Mutations in a nanobody designed against an HTH marR-type domain-containing protein

The target was an HTH marR-type domain-containing protein.

Target sequence: MILNRVSAALARSGRIADTAIREALAARGLKPGHAHVLSLLAERGRLSQRALLEELGVDPSVLVTLLNVLEDRGLVTRRRDPRDRRRHIVEISADGVALVAEVDEAVLAVEKELFADLDQEEVRTLRALLDRIAAADARACTE

Starting nanobody, numbered sequentially along the chain: DVQLVESGGGLVQPGGSLRLSCAASESYFSSKLMAWYRQGPGEQRELVAVIFNEDFQVYADSVKGRFTISRDNAKNMVYLLMSNLRPEDTAVYYCNRLIGGPWGQGTQVTVSS

Predicted structure:
């Protein structure tokens, strides 16, 4: 009975997807937190550390650890904001952009296999349903 | 559908300059990230330059200081100004968004003495 519930099926499918994505990231020396930082920066090119904290929702020390790894690998640089010296700006490098593109291709390959029995409309519907579930949880947390 | 048309390539001597152009459909160009790539003979396609909407550009180390990426949103155009060209810059040049999408035919740049 419980194992046949939609919530149980969602949890099992989620673990399969999470494992495959983590393996693809690990093959490129990345953890999910690193990938999240890089993805935000690849979208905007540069973000303040404050903006990254807000987007990630992590402690400042966690962000600093993530940025140290990324900077040591030449994937990002940190510099002081010339308009406000107390602020640091994080910029993605060309190597960082290239790595994000490579990771995206790897994740697409994982999804192609994971969703092989679904057509494009079914995948779009799945995404929309998952987004609705996520939105409801976010409202519950903020109330 | 998406259409990408690269142009402006040609034969040029070392030290010369070229300006490449990329025309993209309006819906495709609404992406924040447009990039130039190149593929030399027997090589993998590599990222050359990326332009963000906030006038922030990123360049591969091999082209820093010599190439300039720019865009004209009103005309749905992306450009690559190439200066001080070297034989190793010889490649087919492609524009695309950073993530996904089809490739155009590219434009050939040949740098030879």
């Amino acid at each position: 009975m419980i194992l046949n519930r939609v919530s149980a099926a969602l949890a099992r499918s989620g673990r399969i997807a999470d494992t495959a994505i983590r393996e693809a990231l690990a093959a490129r020396g990345l953890k999910p937190g690193h990938a999240h930082v890089l993805s935000l920066l690849a979208e905007r090119g540069r973000l303040s550390q404050r903006a990254l904290l807000e987007e990630l929702g992590v402690d400042p020390s966690v962000l600093v650890t993530l940025l140290n790894v990324l900077e040591d690998r030449g994937l990002v640089t940190r510099r002081r904001d010339p308009r406000d010296r107390r602020r640091h700006i994080v910029e993605i490098s060309a190597d960082g952009v290239a790595l994000v593109a490579e990771v995206d291709e790897a994740v697409l390959a994982v999804e192609k296999e994971l969703f092989a029995d679904l057509d494009q409309e079914e995948v779009r519907t799945l995404r929309a349903l998952l987004d609705r579930i996520a939105a409801a949880d976010a409202r519950a947390c903020t109330e | 559908d998406v259409q990408l048309v690269e142009s402006g390539g040609g034969l040029v001597q070392p030290g010369g300059s070229l300006r490449l152009s990329c025309a993209a459909s309006e819906s495709y160009f609404s992406s924040k990230l447009m990039a130039w790539y190149r593929q030399g003979p027997g090589e993998q396609r590599e990222l050359v330059a990326v332009i963000f909407n906030e006038d922030f550009q990123v360049y591969a180390d091999s082209v820093k200081g010599r190439f300039t990426i720019s865009r004209d949103n009103a005309k749905n155009m992306v450009y690559l100004l190439m200066s001080n060209l070297r034989p190793e810059d010889t490649a087919v040049y492609y524009c695309n968004r950073l993530i996904g999408g089809p490739w155009g035919q590219g434009t050939q740049v040949t740098v030879s003495s």

All structures and effects on binding described here were predicted by a model, and none was measured experimentally.

Variant 1. The pair Phe52Gln and Glu54Gln, in the binder's CDR2, was predicted to be harmful relative to the starting design, which remained the parent. Phe52 had rested against target Arg44, Gly45 and Ile92, where a helix ends beside a strand, whereas Glu54 had no stable partner. The variant could not be placed reliably on the target. Loss of the aromatic ring was a plausible cause, although the mutations were not separated.

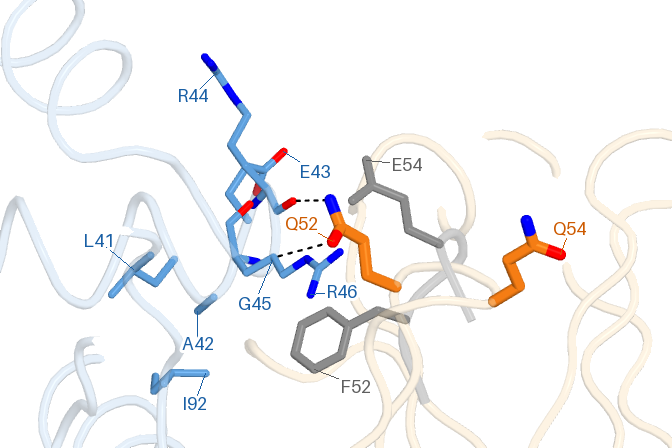
Phe52Gln and Glu54Gln near target Arg44, Gly45, Arg46 and Ile92, with old side chains in gray, new ones in orange and target residues in blue. The close-ups each come from a single predicted structure, whose polar contacts are dashed; a bond that most other predictions lack is treated as absent in the text.

Variant 2. Combining Lys32Glu and Leu33Asp in CDR1 with Phe56Ile and Tyr59Phe in CDR2 was predicted to be strongly deleterious. Of the original residues, only Phe56 had made substantial contact, lying across target Gly45, Arg46 and Glu91. No dependable binding orientation emerged. Removing that ring and bringing negative charge near target Glu43, which Leu33 had grazed, may both have contributed.

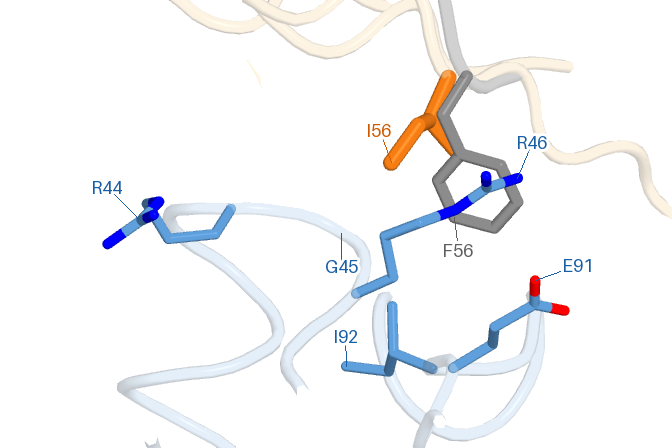
Phe56Ile, superimposed on the parent's pose, with target Gly45, Arg46 and Glu91.

Variant 3. With Glu54Leu and Phe56Tyr in CDR2, the nanobody was less likely to bind, by the model. The mutations removed an acid that had no persistent contact and added a hydroxyl to the ring covering target Gly45, Arg46 and Glu91. The resulting complex was too uncertain for its contacts to explain the decline.

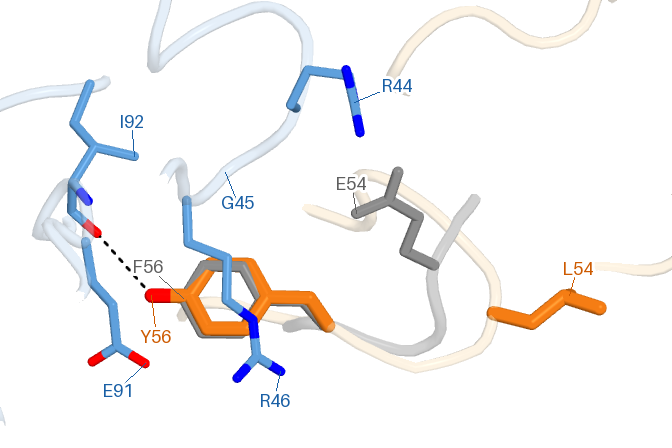
Phe56Tyr and Glu54Leu beside target Arg44, Gly45, Arg46 and Glu91.

Variant 4. Leu33Asn alone, in CDR1, was predicted to be beneficial and was carried forward. Leucine had only brushed target Ala42 and Glu43, but asparagine hydrogen-bonded to the backbone of both. Carbonyls at the end of a helix often lack partners, which probably suited a small amide donor. In CDR3, Leu98 also gained packing against target Ala42, and Ile99 against target Val100.

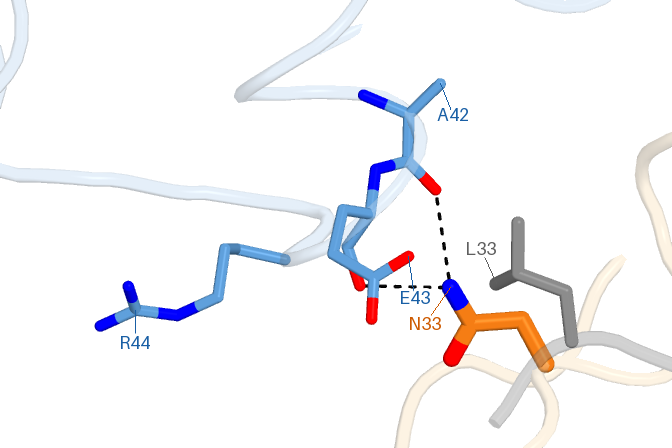
Leu33Asn with target Ala42, Glu43 and Arg44.

Variant 5. Phe52Leu and Tyr59Ile in CDR2, together with Leu98Met and Ile99Leu in CDR3, were computed to be unfavorable. Leu52 still met target Ala42 and Gly45 but no longer reached Arg44 or Ile92. Binder positions 59 and 98 kept their partners, while position 99 exchanged target Val100 for Ala101 and stayed against Asp104. Reduced coverage at position 52 was the most evident candidate, suggesting that hydrophobicity alone could not replace a ring.

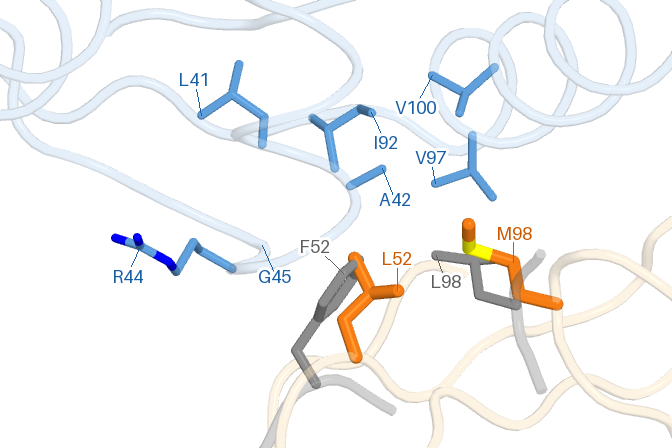
Phe52Leu and Leu98Met among target Ala42, Arg44, Gly45, Ile92 and Val97.

Variant 6. The CDR2 mutations Phe52Lys and Phe56Gln were predicted to be very harmful. The two phenylalanines had covered target Gly45 and its neighbors, Phe52 extending to Ala42, Arg44 and Ile92, and Phe56 to Arg46 and Glu91. With flexible polar chains in their place, the model found no convincing arrangement. Glycine leaves the backbone exposed, and flat rings probably fitted this surface better.

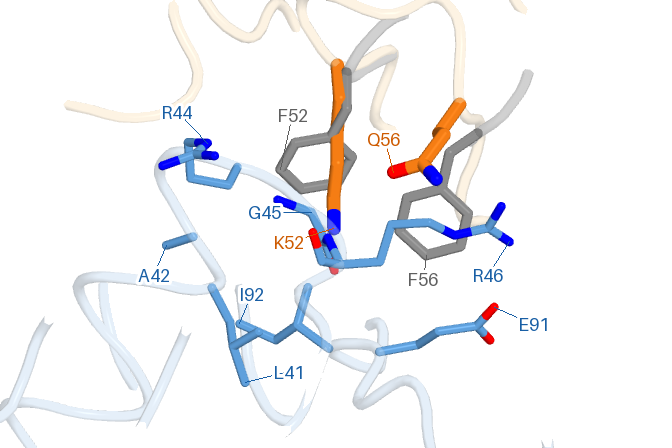
Phe52Lys and Phe56Gln, overlaid on the parent's pose, with target Arg44, Gly45, Arg46, Glu91 and Ile92.

Variant 7. Ser31Asp, Phe52Trp, Glu54Asp and Gly101Lys, spread over the three CDRs, were jointly predicted to be helpful, and this variant became the parent. Trp52 preserved the packing against target Arg44, Gly45 and Ile92, reached Val97, and hydrogen-bonded to the Ala42 backbone, as a phenyl ring cannot. Asp54 formed a salt bridge with target Arg46 that the longer glutamate had not made. Binder positions 31 and 101 still had no lasting contact. Meanwhile, Asn33 lost its bond to target Ala42, and Ile99 loosened from target Val100. The new CDR2 interactions plausibly outweighed these losses, but no mutation was tested alone.

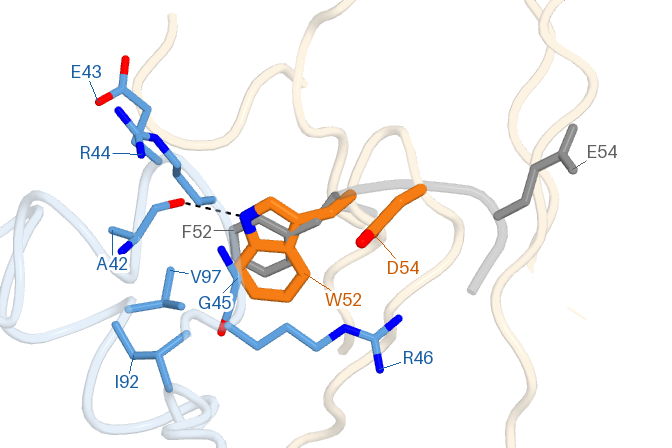
Phe52Trp and Glu54Asp with target Ala42, Arg44, Arg46, Ile92 and Val97.

Variant 8. Gly100Tyr in CDR3 was predicted to be neutral and was not retained. Neither glycine nor tyrosine engaged the target consistently, so the added ring apparently had nothing to rest on. The adjacent Ile99 regained packing against target Val100 without evident benefit.

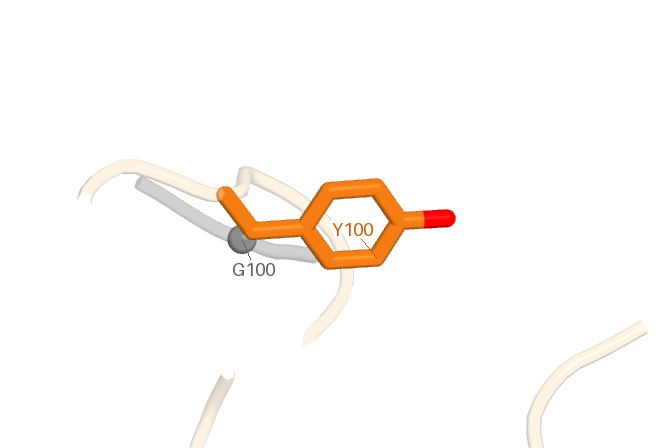
Gly100Tyr, with no target residue near enough to be shown.

Variant 9. Ser30Gly in CDR1 left the nanobody about as likely to bind, by the model, and the parent was unchanged. This position had no regular partner on the target before or after, consistent with a dispensable side chain.

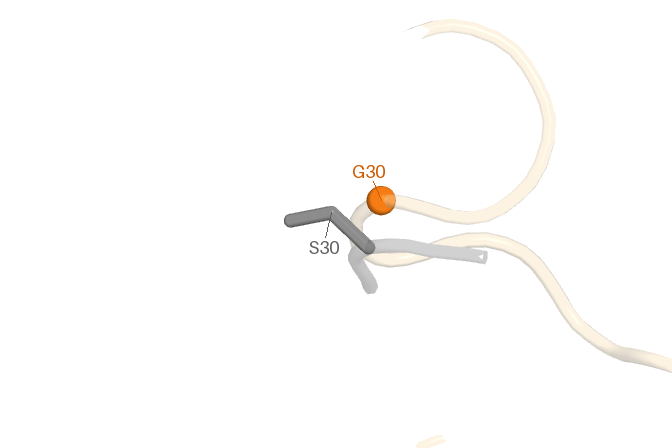
Ser30Gly, with no target residue within drawing distance.

Variant 10. Trp52Ile, Phe56Trp and Val58Trp in CDR2, with Ile99Met in CDR3, were computed to be highly unfavorable. Isoleucine could supply neither the broad face of Trp52 nor its hydrogen bond to target Ala42. The new tryptophans may also have been too bulky where Phe56 had met target Gly45, Arg46 and Glu91 and where Val58 had met target Ala94. These explanations remained tentative because the variant's position on the target was unresolved.

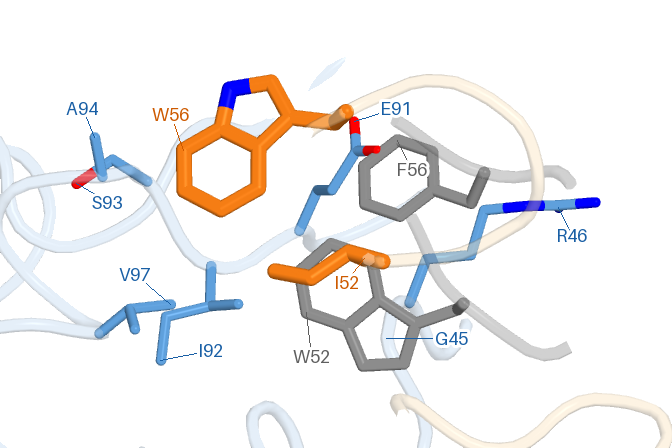
Trp52Ile and Phe56Trp near target Gly45, Arg46, Glu91, Ile92 and Val97.

Variant 11. The set Trp52Tyr, Phe56Tyr, Tyr59Phe and Ile99Met, in CDR2 and CDR3, was predicted to be harmless but did not replace the parent. Tyr52 maintained a hydrogen bond to the target's Ala42 backbone and lay against Ala42, Arg44 and Gly45, although it missed Ile92 and Val97. Tyr56 and Phe59 kept their predecessors' contacts, and Met99 settled against target Val100 and Ala101. In this combination, another aromatic hydrogen-bond donor seemed able to stand in for tryptophan.

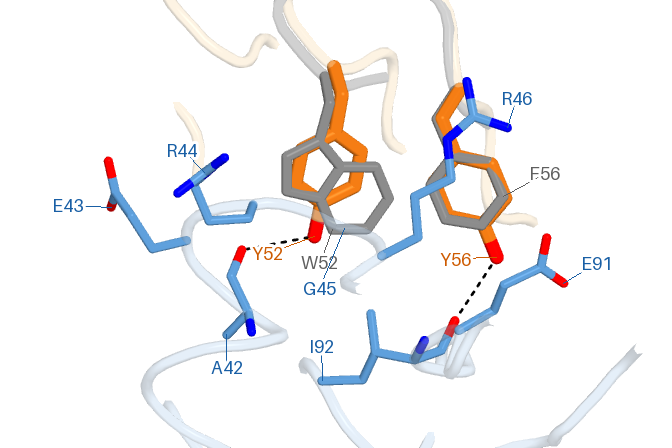
Trp52Tyr and Phe56Tyr with target Ala42, Arg44, Gly45, Arg46 and Glu91.

Variant 12. Asn53Thr in CDR2 and Ile99Gly in CDR3 made the nanobody more likely to bind, by the model, and both passed into the parent. Position 53 had no sustained contact in either form, and glycine gave up the faint contacts of Ile99 with target Val100 and Asp104. The contacts therefore did not explain the gain.

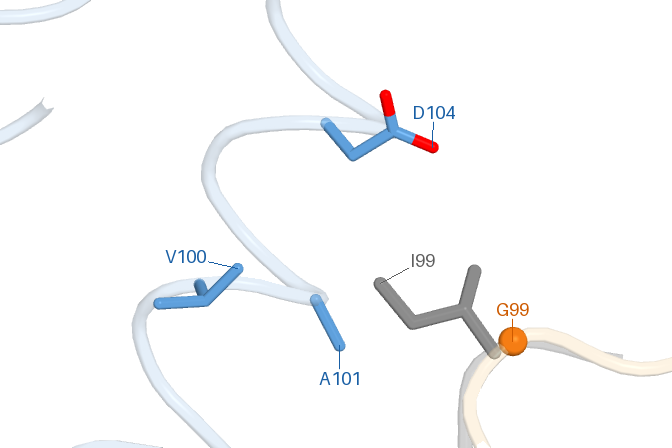
Ile99Gly opposite target Val100, Ala101 and Asp104.

Variant 13. Phe56Met in CDR2, paired with Leu98Phe in CDR3, was predicted to be deleterious. Met56 retained target Gly45, Arg46 and Glu91 as partners, and Phe98 spread from target Val97 onto Ala42, Val100 and Ala101. Wider contact thus did not ensure a better design. Methionine may have fitted less well than a rigid ring, or Phe98 may have crowded the target helices, but the contacts established neither.

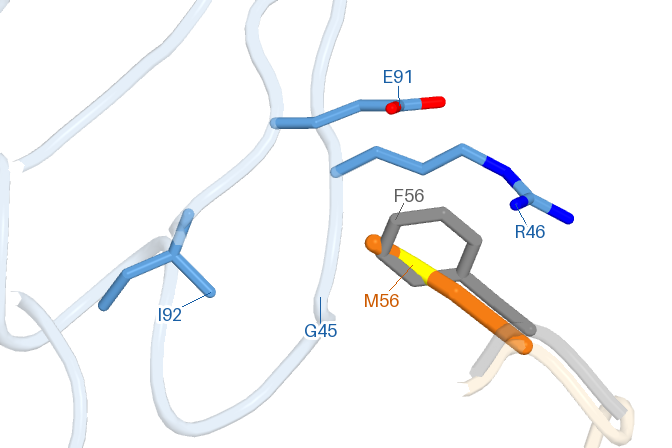
Phe56Met beside target Gly45, Arg46, Glu91 and Ile92.

Variant 14. Asp54Thr and Phe56Tyr, both in CDR2, were computed to be unfavorable. Threonine lost the salt bridge to target Arg46 and only skimmed Arg44, while Tyr56 covered the same residues as phenylalanine. Since Tyr56 had been tolerated alongside Asp54 in variant 11, the missing charge pair was the likelier cause.

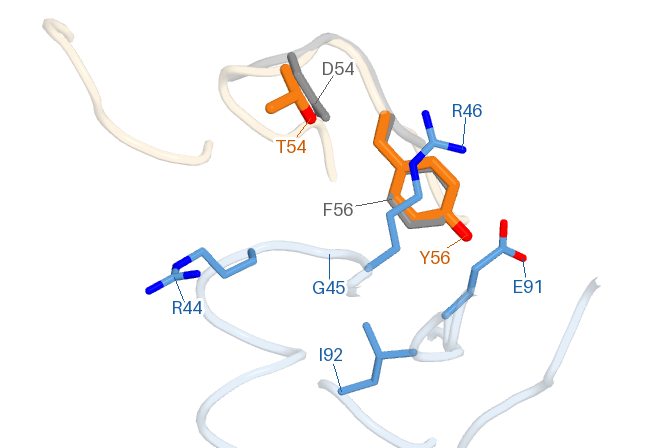
Phe56Tyr and Asp54Thr with target Arg44, Gly45, Arg46 and Glu91.

Variant 15. Asn33Arg in CDR1, with Asp54Glu, Phe56Leu and Tyr59Phe in CDR2, left the nanobody much less likely to bind, by the model. Arg33 traded the bond to the target's Glu43 backbone for one to Ala42, packed against both residues and formed a salt bridge with Glu43. However, Glu54 failed to hold target Arg46, and Leu56 lost target Glu91, while position 59 still only grazed target Ala94. The CDR2 losses may have outweighed the new contacts, though the arginine's own effect was unknown.

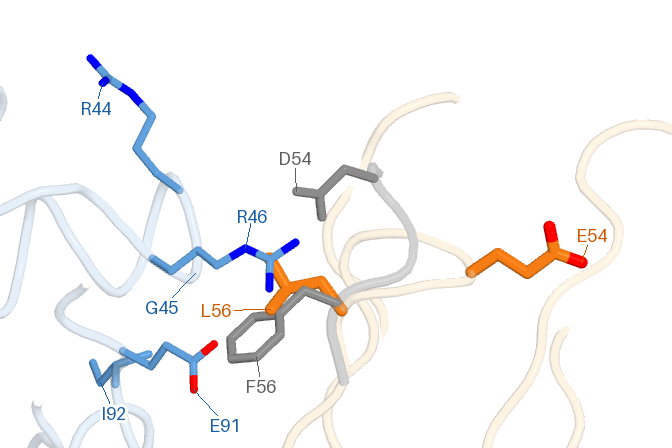
Phe56Leu and Asp54Glu near target Gly45, Arg46 and Glu91.

The best design overall was variant 12, which was far more likely to bind than the starting nanobody, by the model, and had a confidently predicted interface. It carried Ser31Asp, Leu33Asn, Phe52Trp, Asn53Thr, Glu54Asp, Ile99Gly and Gly101Lys.

Final sequence: DVQLVESGGGLVQPGGSLRLSCAASESYFSDKNMAWYRQGPGEQRELVAVIWTDDFQVYADSVKGRFTISRDNAKNMVYLLMSNLRPEDTAVYYCNRLGGKPWGQGTQVTVSS

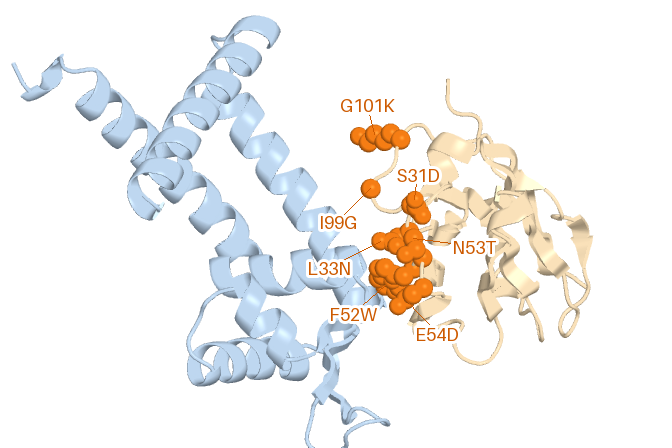
The final complex, with the target in pale blue, the binder in pale orange and side chains that differ from the start as orange spheres.

The predictions favored a binder that covered target Gly45 and its flanking helix and strands with aromatic rings, and placed polar partners beside them. At binder position 52 they favored an aromatic hydrogen-bond donor: the final tryptophan bonded to the backbone of target Ala42 and Glu43 while packing against Arg44, Gly45, Ile92 and Val97. They also favored phenylalanine at 56, with tyrosine tolerated in one combination, and a short acid at 54 to pair with target Arg46. Asparagine at 33, bonded to the target's Glu43 backbone, was the only predicted gain isolated by a single mutation, so the other preferences were inferred from combinations. Modest aliphatic side chains, the binder's framework Leu47 together with Val58 and Leu98, completed the interface along the target helix bearing Ala94 and Val97.

The predictions disfavored combinations that removed the ring at binder position 52 or 56, replaced Asp54 even with glutamate, or put bulkier residues at 58 or 98. Single mutations at the noncontacting positions 30 and 100 brought no predicted gain, and position 99 appeared to need no side chain.